# Redesigning a nanobody against a GNAT-family acetyltransferase, change by change

The target was an N-acetylglutamate synthase-like GNAT family acetyltransferase from *Paenibacillus*. Both chains are numbered sequentially from their first residue.

Target sequence: MKDFQVELWLREARMEDSVLVTKLIRESFQAQAQQLGLTEAEYPHYVAFEREKDSRERIIDTTVVVLYHLSNVPIGTIGYYAEGNNGIIERLAILPAYRGRSYGKELLQSAENDLFAVHDCQTVSISIAACFEKLQRYYESMKYVAIEKKKYPSLPFEVLHMQKTLDSWRRFYE

Starting nanobody, the first working design: QVQLQESGGGLVQPGGSLRLSCAASGTKSNLFTMGWYRQAPGKERELVASITISDRTKYAESVEGRFTISRDNVKNTLYLQMNSLKPEDTAMYYCRDFFRDSWGQGTQVTVSS

Predicted complex (target, then binder):
């Protein structure tokens, strides 16, 4: 009898995972930074340029999860927290070599399930660069609805805010 | 805070079928990536089947085509449908929640002619 490995599994990040989380985020968002024309020198706080200190703070202050492929290969991460009745999902990251296989759905659904079912959120929100039409369509396929586009003084691009409701989440899992 | 309880084991003849259940309870009982393991006497515990949050499934070669893992997210219950059972399937069967690293206490399956 041959053993097999679990295709995908996930674990909450701990402080000792901060370097790994930083690496996953930086590698996963590098292409977006290039498409937006951003450099770390000009925009050191953009998500693609996350420092280990930032990852440590998020692990302490919010929930950060790491996704593993074929036993022990880390391939992605997500962060999330609740603010009252609204869940915030951020930094959904999948390494480039593992994209196009719906692996991001595993991370997104784990965060949604925790926020809606455990934290009793009524809504869950995400935000993306508005120019990323494929990413918008991805979130729309996951039943997120565009709410507003907003220009922030600190960013050289419009941000699209999107939201998913409790009712939409329930209907998907009924 | 999750508690896992297996049920549905028993004695069955070769070629028979059983359906195992693993009920999750507690204040955080929603299902994550789950698996079924088994341990035969004198052997190490082995992963038999797994199912991810997005319903991706995998099976050990020895059970593929005969066993089906599934779940009900409303009832927070994991299932293992076991068909065409063989004496080699005799083992204690355990469910596992990979996210919380939690185990059930097991249910015995015995396949004997």
């Amino acid at each position: 009898m041959k053993d097999f490995q679990v295709e995908l599994w996930l674990r909450e990040a701990r402080m000792e995972d901060s370097v790994l989380v930083t690496k996953l985020i930086r590698e996963s968002f590098q292409a977006q930074a290039q498409q937006l024309g951003l450099t770390e020198a000009e925009y050191p706080h953009y998500v693609a340029f996350e420092r280990e200190k930032d990852s440590r703070e998020r692990i302490i202050d919010t929930t950060v999860v790491v996704l593993y492929h074929l036993s022990n290969v880390p391939i992605g991460t997500i962060g999330y927290y609740a603010e009252g009745n609204n869940g915030i999902i951020e930094r959904l990251a999948i390494l480039p070599a593992y994209r196009g296989r719906s692996y991001g759905k595993e991370l997104l659904q784990s965060a949604e399930n925790d926020l809606f079912a455990v934290h009793d959120c009524q809504t869950v929100s995400i935000s993306i660069a508005a120019c990323f039409e494929k990413l918008q369509r991805y979130y729309e396929s996951m039943k997120y609805v565009a709410i507003e586009k907003k220009k922030y003084p600190s960013l050289p691009f419009e941000v699209l805010h999107m939201q998913k409701t409790l009712d939409s989440w329930r209907r998907f899992y009924e | 805070q999750v508690q896992l309880q297996e049920s549905g084991g028993g004695l069955v003849q070769p070629g028979g079928s059983l359906r195992l259940s693993c009920a999750a309870s507690g204040t955080k009982s929603n299902l994550f990536t789950m698996g079924w393991y088994r341990q035969a006497p004198g052997k190490e515990r082995e992963l038999v089947a797994s199912i991810t949050i997005s319903d991706r499934t995998k099976y050990a070669e020895s059970v593929e085509g005969r066993f089906t893992i599934s779940r009900d997210n409303v009832k927070n219950t994991l299932y293992l449908q076991m068909n065409s059972l063989k004496p080699e399937d005799t083992a204690m069967y355990y469910c596992r929640d990979f996210f919380r690293d939690s185990w059930g206490q097991g249910t015995q399956v015995t396949v004997s002619s």

Every structure and every verdict on binding here was computed, and none has been tested at the bench.

## 1. p.Ile53Arg

Ile53 sat in the nanobody's CDR2. Its side chain packed against the target's Glu106, Gln109 and Ser110, while its backbone hydrogen-bonded to Glu106. The change put a long, charged side chain there.

Predicted binding was reduced, so the working design stayed as it was. The mutant could not be placed reliably enough to read its contacts. Arg's extra size is a plausible reason.

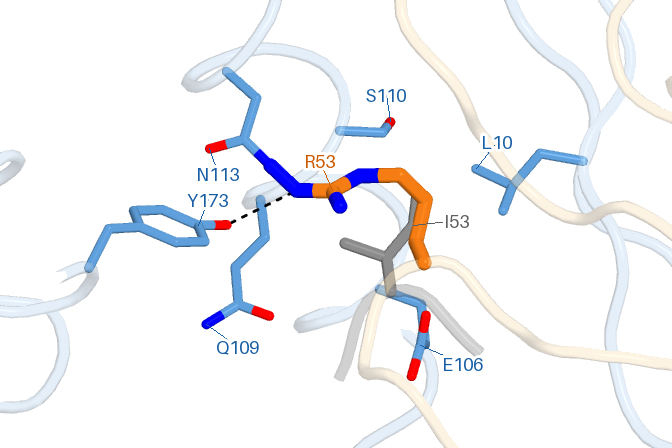
Close-up of p.Ile53Arg, with the old side chain in gray, the new one in orange and target residues, including Glu106, Gln109 and Ser110, in blue. Here and below, any dashes link polar atoms that lie close in one sampled model; the text follows the consensus of the predictions, so the two can differ.

## 2. p.Ile53Phe + p.Lys58Asp + p.Phe99Val

This mutant changed Ile53 again, along with two other residues. Lys58, also in CDR2, packed on the target's Phe4 and Glu7, and its side chain hydrogen-bonded to the backbone of Gln5. Phe99, in CDR3, covered Leu10, Arg11, Glu12 and Val65.

The combination was computed to be unfavorable and was dropped. No dependable contacts came with it, and the three effects cannot be separated. Asp58 may have contributed by placing a negative charge near Glu7.

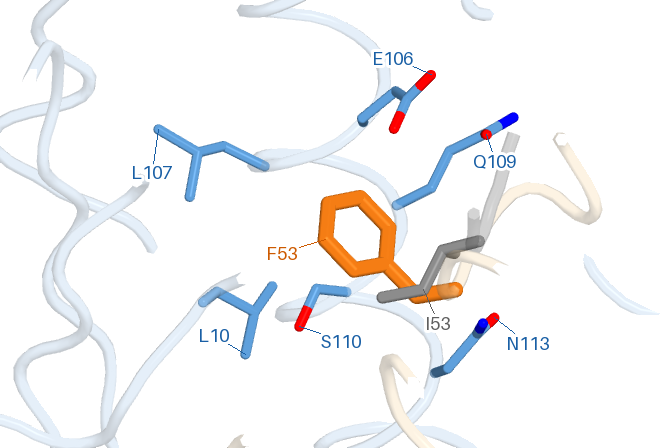
Close-up of p.Ile53Phe, with target residues including Leu10, Glu106 and Gln109.

## 3. p.Asn30Gln + p.Thr33Arg + p.Ile53His

Asn30, in CDR1, made only slight contact with the target's Asn113, Asp114 and Val118. Thr33, in the same loop, packed on Trp9 and hydrogen-bonded to Glu106 through its side chain. Ile53 had the contacts already described.

Predicted binding went down, and the working design did not change. The model was too unsure of this mutant's position to show what replaced the old contacts. All three new side chains were larger, so crowding is possible, but no single change can be blamed.

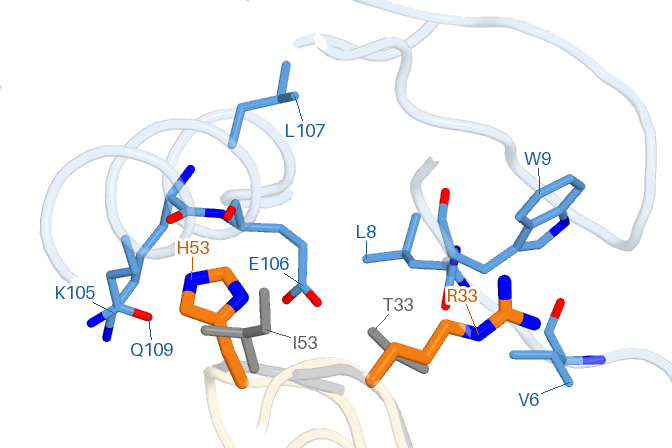
Close-up of p.Thr33Arg and p.Ile53His, laid onto the earlier design's pose, with target residues including Trp9, Glu106 and Gln109.

## 4. p.Arg56Asn + p.Phe98Trp + p.Phe99His

Arg56, in CDR2, formed a salt bridge with the target's Glu7, packed on Tyr103 and hydrogen-bonded through its side chain to the backbone of Arg101. In CDR3, Phe98 packed on Val6, and Phe99 lay over Leu10, Arg11, Glu12 and Val65.

The trio was predicted to destabilize the complex and was not kept. Its new contacts could not be read with any confidence. Asn is uncharged and cannot form a salt bridge with Glu7, which may be part of the explanation.

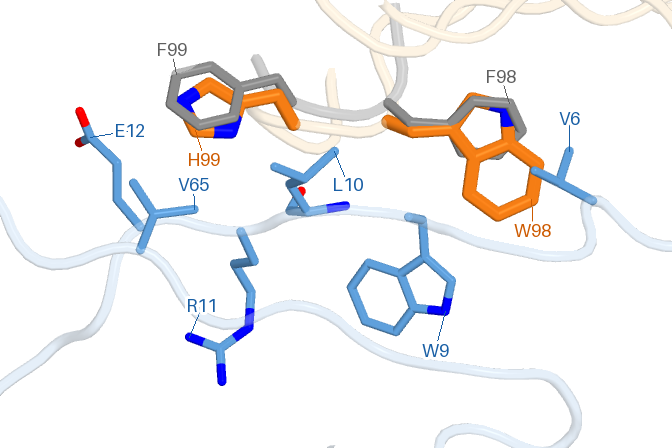
Close-up of p.Phe98Trp and p.Phe99His, with target residues including Val6, Leu10, Glu12 and Val65.

## 5. p.Ser54His

Ser54, in CDR2, packed on the target's Lys105 and hydrogen-bonded to Glu106 twice over, once through its backbone and once through its side chain. This time it was the only change.

The result was a predicted loss, and Ser54 stayed. The mutant's own contacts remained unresolved. His lacks Ser's small hydroxyl group, and that may have cost the side-chain bond to Glu106.

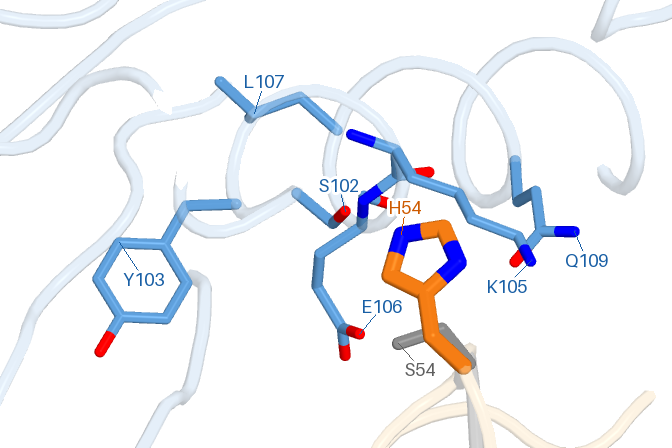
Close-up of p.Ser54His, laid onto the earlier design's pose, with target residues including Lys105 and Glu106.

## 6. p.Lys28Met + p.Ser50Phe + p.Thr52Asp

Lys28, in CDR1, packed on the target's Val118. In CDR2, Ser50 packed on Val6, while Thr52 packed on Leu8 and hydrogen-bonded to Glu106 through its side chain.

The mutant was computed to be unfavorable, leaving the working design in place. Its contacts could not be modelled reliably. Asp52 would bring a negative charge close to Glu106, one likely source of trouble among the three changes.

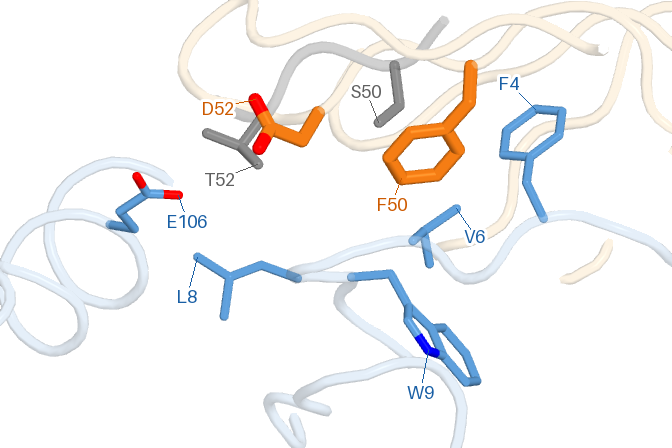
Close-up of p.Ser50Phe and p.Thr52Asp, with target residues including Val6, Leu8 and Glu106.

## 7. p.Asn30Tyr + p.Ile53Val + p.Phe99Leu

Here Asn30, with its slight contacts, became aromatic, while Ile53 and Phe99 were each exchanged for another nonpolar residue.

Predicted binding was essentially unchanged, and the working design was retained. Tyr30 now packed on the target's Asn113, Asp114 and Val118. Val53 kept all of Ile53's contacts, including the backbone bond to Glu106. Leu99 held on to Leu10 and Arg11 but lost Glu12 and Val65. The gain at 30 may have offset the loss at 99.

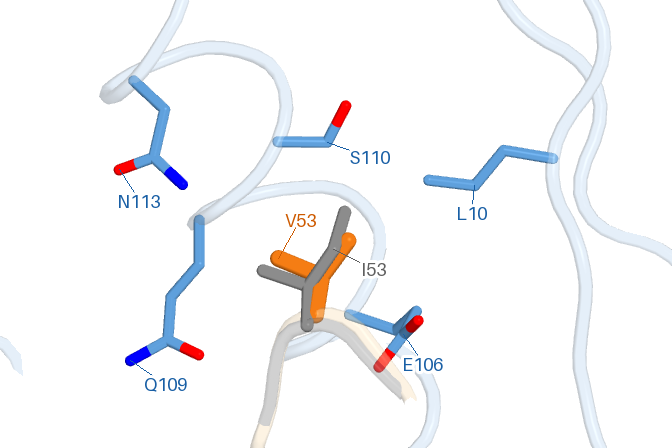
Close-up of p.Ile53Val, with target residues including Glu106, Gln109 and Ser110.

## 8. p.Ser54Phe + p.Tyr59Ile

Ser54 still had its packing on the target's Lys105 and its two bonds to Glu106. Tyr59, also in CDR2, only grazed Phe4.

The pair brought a predicted loss and went no further. No trustworthy contacts were available for either new residue. Phe, like His, has no hydroxyl to offer Glu106, though Tyr59Ile may also have played a part.

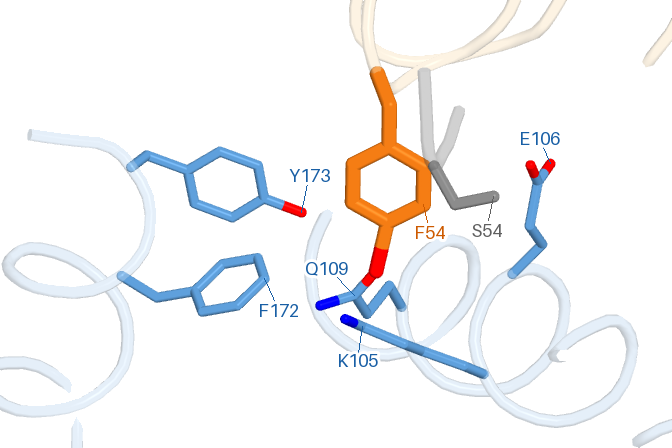
Close-up of p.Ser54Phe, with target residues including Lys105, Glu106 and Tyr173.

## 9. p.Phe98Tyr

Phe98, in CDR3, packed on the target's Val6. The single change added a hydroxyl group to its aromatic ring.

Predicted binding was about the same, so Phe98 remained. Tyr98 also packed on Val6, probably because it kept the aromatic ring.

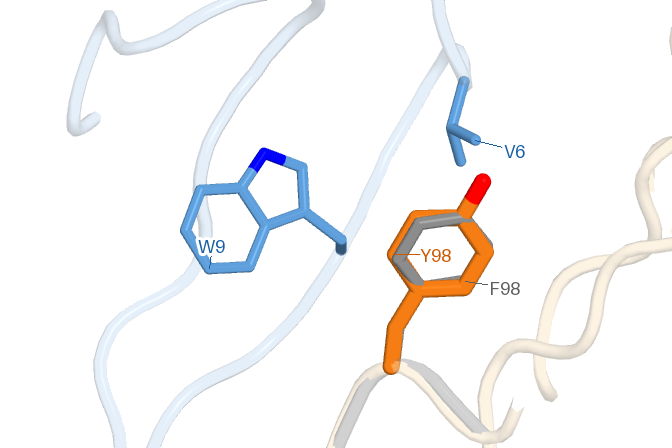
Close-up of p.Phe98Tyr, with the target's Val6 and Trp9.

## 10. p.Asn30Val

Asn30 had only light contact with the target's Asn113, Asp114 and Val118. Val was tried there with nothing else altered.

It produced a large predicted gain, and the Val30 mutant became the working design. Val30 packed on Asn113, Ala117 and Tyr173. Nearby, Asn73's side chain gained a hydrogen bond to the backbone of Tyr173, and Val74 packed on Glu174. The nanobody's Glu46 no longer lay close to the like-charged Asp3. A nonpolar side chain probably suited the surface around Ala117 better than Asn did.

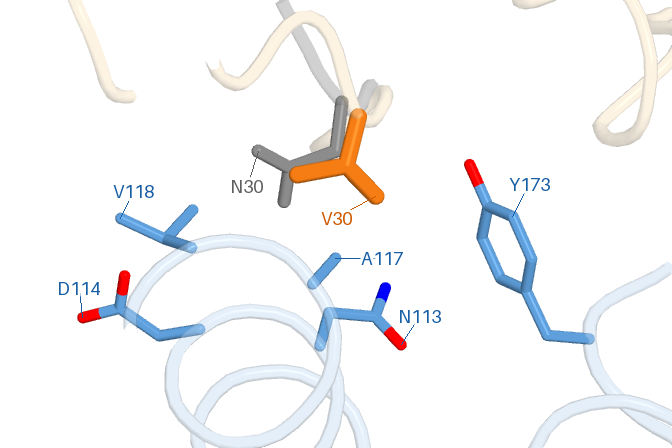
Close-up of p.Asn30Val, with target residues including Asn113, Ala117 and Tyr173.

## 11. p.Ile53Pro + p.Ser54Gly

In the new working design, Ile53 packed on the target's Leu10, Glu106, Gln109 and Ser110 and kept its backbone bond to Glu106. Ser54 still packed on Lys105 and bonded to Glu106 through both backbone and side chain.

The double mutant was predicted to destabilize the complex badly and was set aside. Pro53 packed only on Leu10 and Ser110. Gly54 kept just its backbone bond. Val30 and Asn73 lost their contacts with Tyr173, and Lys58 lost its packing on Gln5. Gly has no side chain to bond Glu106, a likely part of the loss.

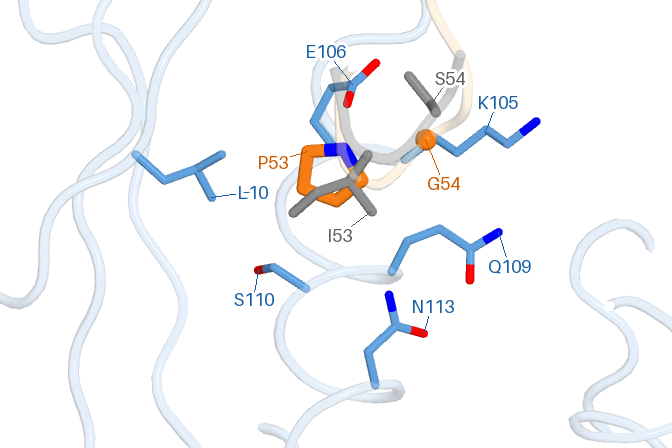
Close-up of p.Ile53Pro and p.Ser54Gly, with target residues including Leu10, Lys105, Glu106 and Ser110.

## 12. p.Phe32Gln + p.Ser54Gly + p.Phe99Tyr

Phe32, in CDR1, was by now only brushing the target's Ser110 and Asp114. Ser54 had its usual contacts, and Phe99 packed on Leu10, Arg11 and Val65.

Predicted binding was reduced, and the working design stood. Gln32 touched Leu10 and Ser110 only lightly, Gly54 again kept only its backbone bond, and Tyr99 lost Val65. Thr33 gained packing on Trp9, and Lys58's side chain bonded to the backbone of Gln5 but no longer packed on that residue. Lys28 lost Val118, and Val30 lost Ala117. The missing Ser54 side chain may again have mattered, although the changes came together.

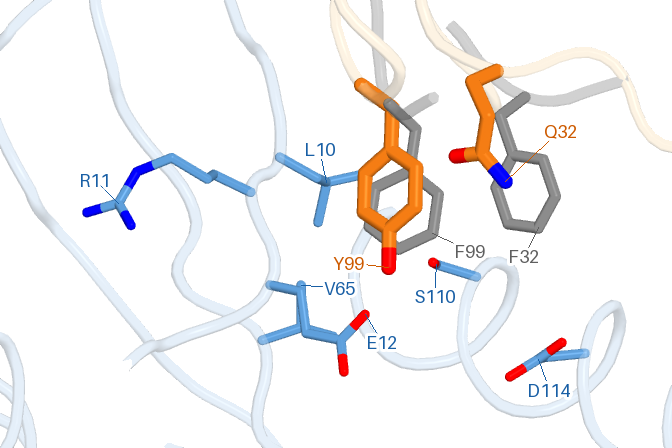
Close-up of p.Phe32Gln and p.Phe99Tyr, with target residues including Leu10, Val65, Ser110 and Asp114.

## 13. p.Lys28Arg + p.Phe32Val + p.Lys58Tyr

Lys28 packed on the target's Val118, Phe32 made its faint contacts with Ser110 and Asp114, and Lys58 packed on Phe4, Gln5 and Glu7.

The mutant was computed to be strongly unfavorable and was rejected. Arg28 kept Val118, but Val32 had no steady contact with the target. Tyr58 packed on Gln5 and Val6, while Ser50 and Phe98 both lost Val6 and Ile53 lost Glu106. Tyr58's bulk may have displaced its neighbors.

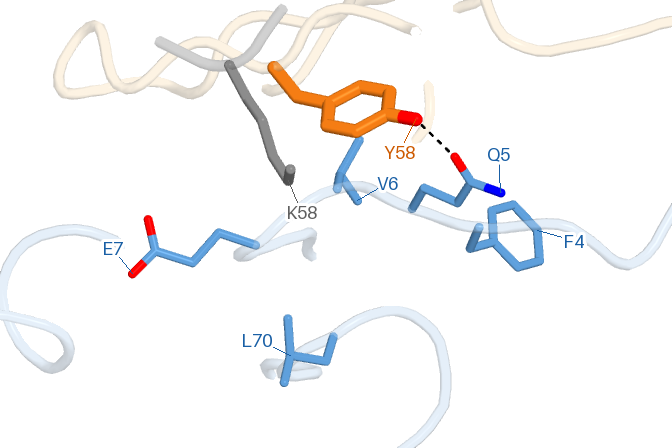
Close-up of p.Lys58Tyr, with target residues including Phe4, Gln5, Val6 and Glu7.

## 14. p.Ile53Pro + p.Lys58Asn + p.Phe99Tyr

All three positions had been changed before, though not in this combination. Ile53 had its packing and its backbone bond to the target's Glu106, Lys58 packed on Phe4, Gln5 and Glu7, and Phe99 lay on Leu10, Arg11 and Val65.

This brought a clear predicted gain, and all three changes entered the working design. Pro53 packed on Leu10, Gln109 and Ser110 without the backbone bond. Asn58 did little more than graze Glu7. Tyr99 packed on Glu12 and Val65 and hydrogen-bonded to Glu12 and Tyr80. Leu31, Thr33 and Leu47 gained packing on Asn113, Trp9 and Val6, while Lys28, Val30 and Ser50 lost Val118, Ala117 and Val6. Tyr99's mix of aromatic ring and hydroxyl may have helped, but no mutant tested it alone.

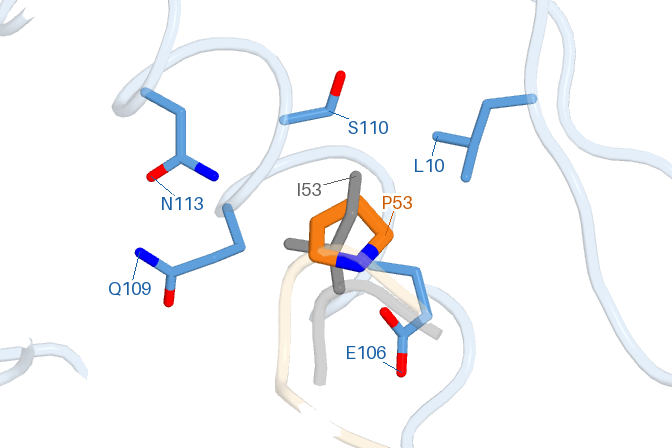
Close-up of p.Ile53Pro, with target residues including Leu10, Gln109 and Ser110.

## 15. p.Arg56Asn

Arg56 formed its salt bridge with the target's Glu7 and packed on Leu8. Now Asn replaced it with no other change.

Predicted binding fell, and Arg56 was kept. Asn56 had only a glancing contact with Glu106. The lost positive charge opposite Glu7 is the likeliest reason.

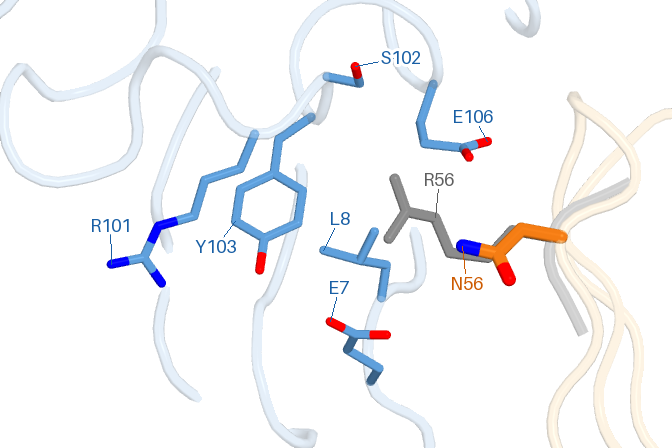
Close-up of p.Arg56Asn, with target residues including Glu7, Leu8 and Glu106.

## 16. p.Phe32Gln + p.Thr33Ser

In the working design, Phe32 packed on the target's Ser110 and Asp114, and Thr33 packed on Trp9. Both neighbors in CDR1 were changed to polar residues.

The pair was predicted to stabilize the complex by a large margin and was carried forward. Gln32's side chain bonded to the backbone of Ser110 and to Asn113, and it still packed on Ser110. Ser33's side chain bonded to the backbone of Leu10, and the residue packed there too. Lys28 regained Val118 and formed a salt bridge with Asp120, and Val30 packed on Asn113. Leu31 lost Asn113, and Tyr99 lost its hydrogen bond to Glu12. Polar side chains probably suited these polar partners, but the two changes were not separated.

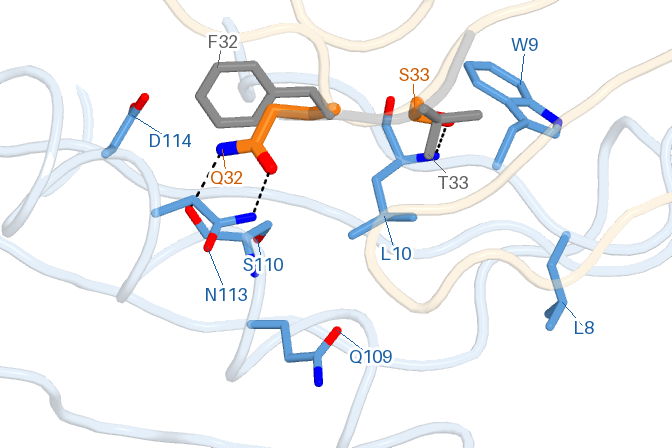
Close-up of p.Phe32Gln and p.Thr33Ser, with target residues including Trp9, Leu10, Ser110 and Asn113.

## The best design

The mutant from trial 16 was the best overall, with a large predicted gain over the start. It carried p.Asn30Val + p.Phe32Gln + p.Thr33Ser + p.Ile53Pro + p.Lys58Asn + p.Phe99Tyr.

Final sequence: QVQLQESGGGLVQPGGSLRLSCAASGTKSVLQSMGWYRQAPGKERELVASITPSDRTNYAESVEGRFTISRDNVKNTLYLQMNSLKPEDTAMYYCRDFYRDSWGQGTQVTVSS

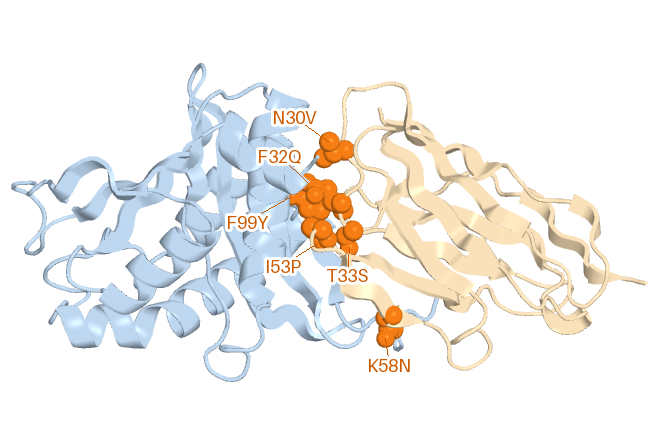
The whole final complex, with the target in pale blue, the nanobody in pale orange and the side chains that differ from the start as orange spheres.

## What this target wants from a binder

In CDR1, the predictions favor a compact nonpolar residue at 30, facing the target's Asn113 and Val118. Val30 is the best-supported gain, because it was tested alone. Gln32 and Ser33 are favored as a pair, bonding to Ser110, Asn113 and Leu10. Gln32 did not help in its earlier combination, so its value may depend on its neighbors. A positive charge at 28 can pair with Asp120 in the final model.

In CDR2, the predictions favor keeping Ser54, whose backbone and side chain both bond to Glu106. His alone was unfavorable there, and every combination with Phe or Gly also lost. Arg56 should stay to pair with the acidic Glu7, as its single change to Asn showed. Position 53 seems to suit a modest nonpolar side chain. Arg alone was unfavorable, Val was tolerated in company, and Pro appeared in both a heavy loss and a gain. At 58, Asn was part of a gain, while Asp and Tyr appeared only in losing combinations.

In CDR3, an aromatic residue at 98 covers Val6, and Phe and Tyr served about equally well. Tyr99 is favored in the final setting, where it packs on Leu10, Glu12 and Val65 and bonds to Tyr80 and Ser110, but it also appeared in one losing combination. Arg96, Arg100 and Asp101 form salt bridges with Asp3, Asp114 and Arg14. None of the three was varied, so their importance is only inferred.

What to avoid, on these predictions, is losing the Ser54 side chain or the Arg56 charge, or putting a long charged residue at 53. More tentatively, it also seems wise to avoid negative charges near Glu7 and Glu106 and a bulky ring at 58.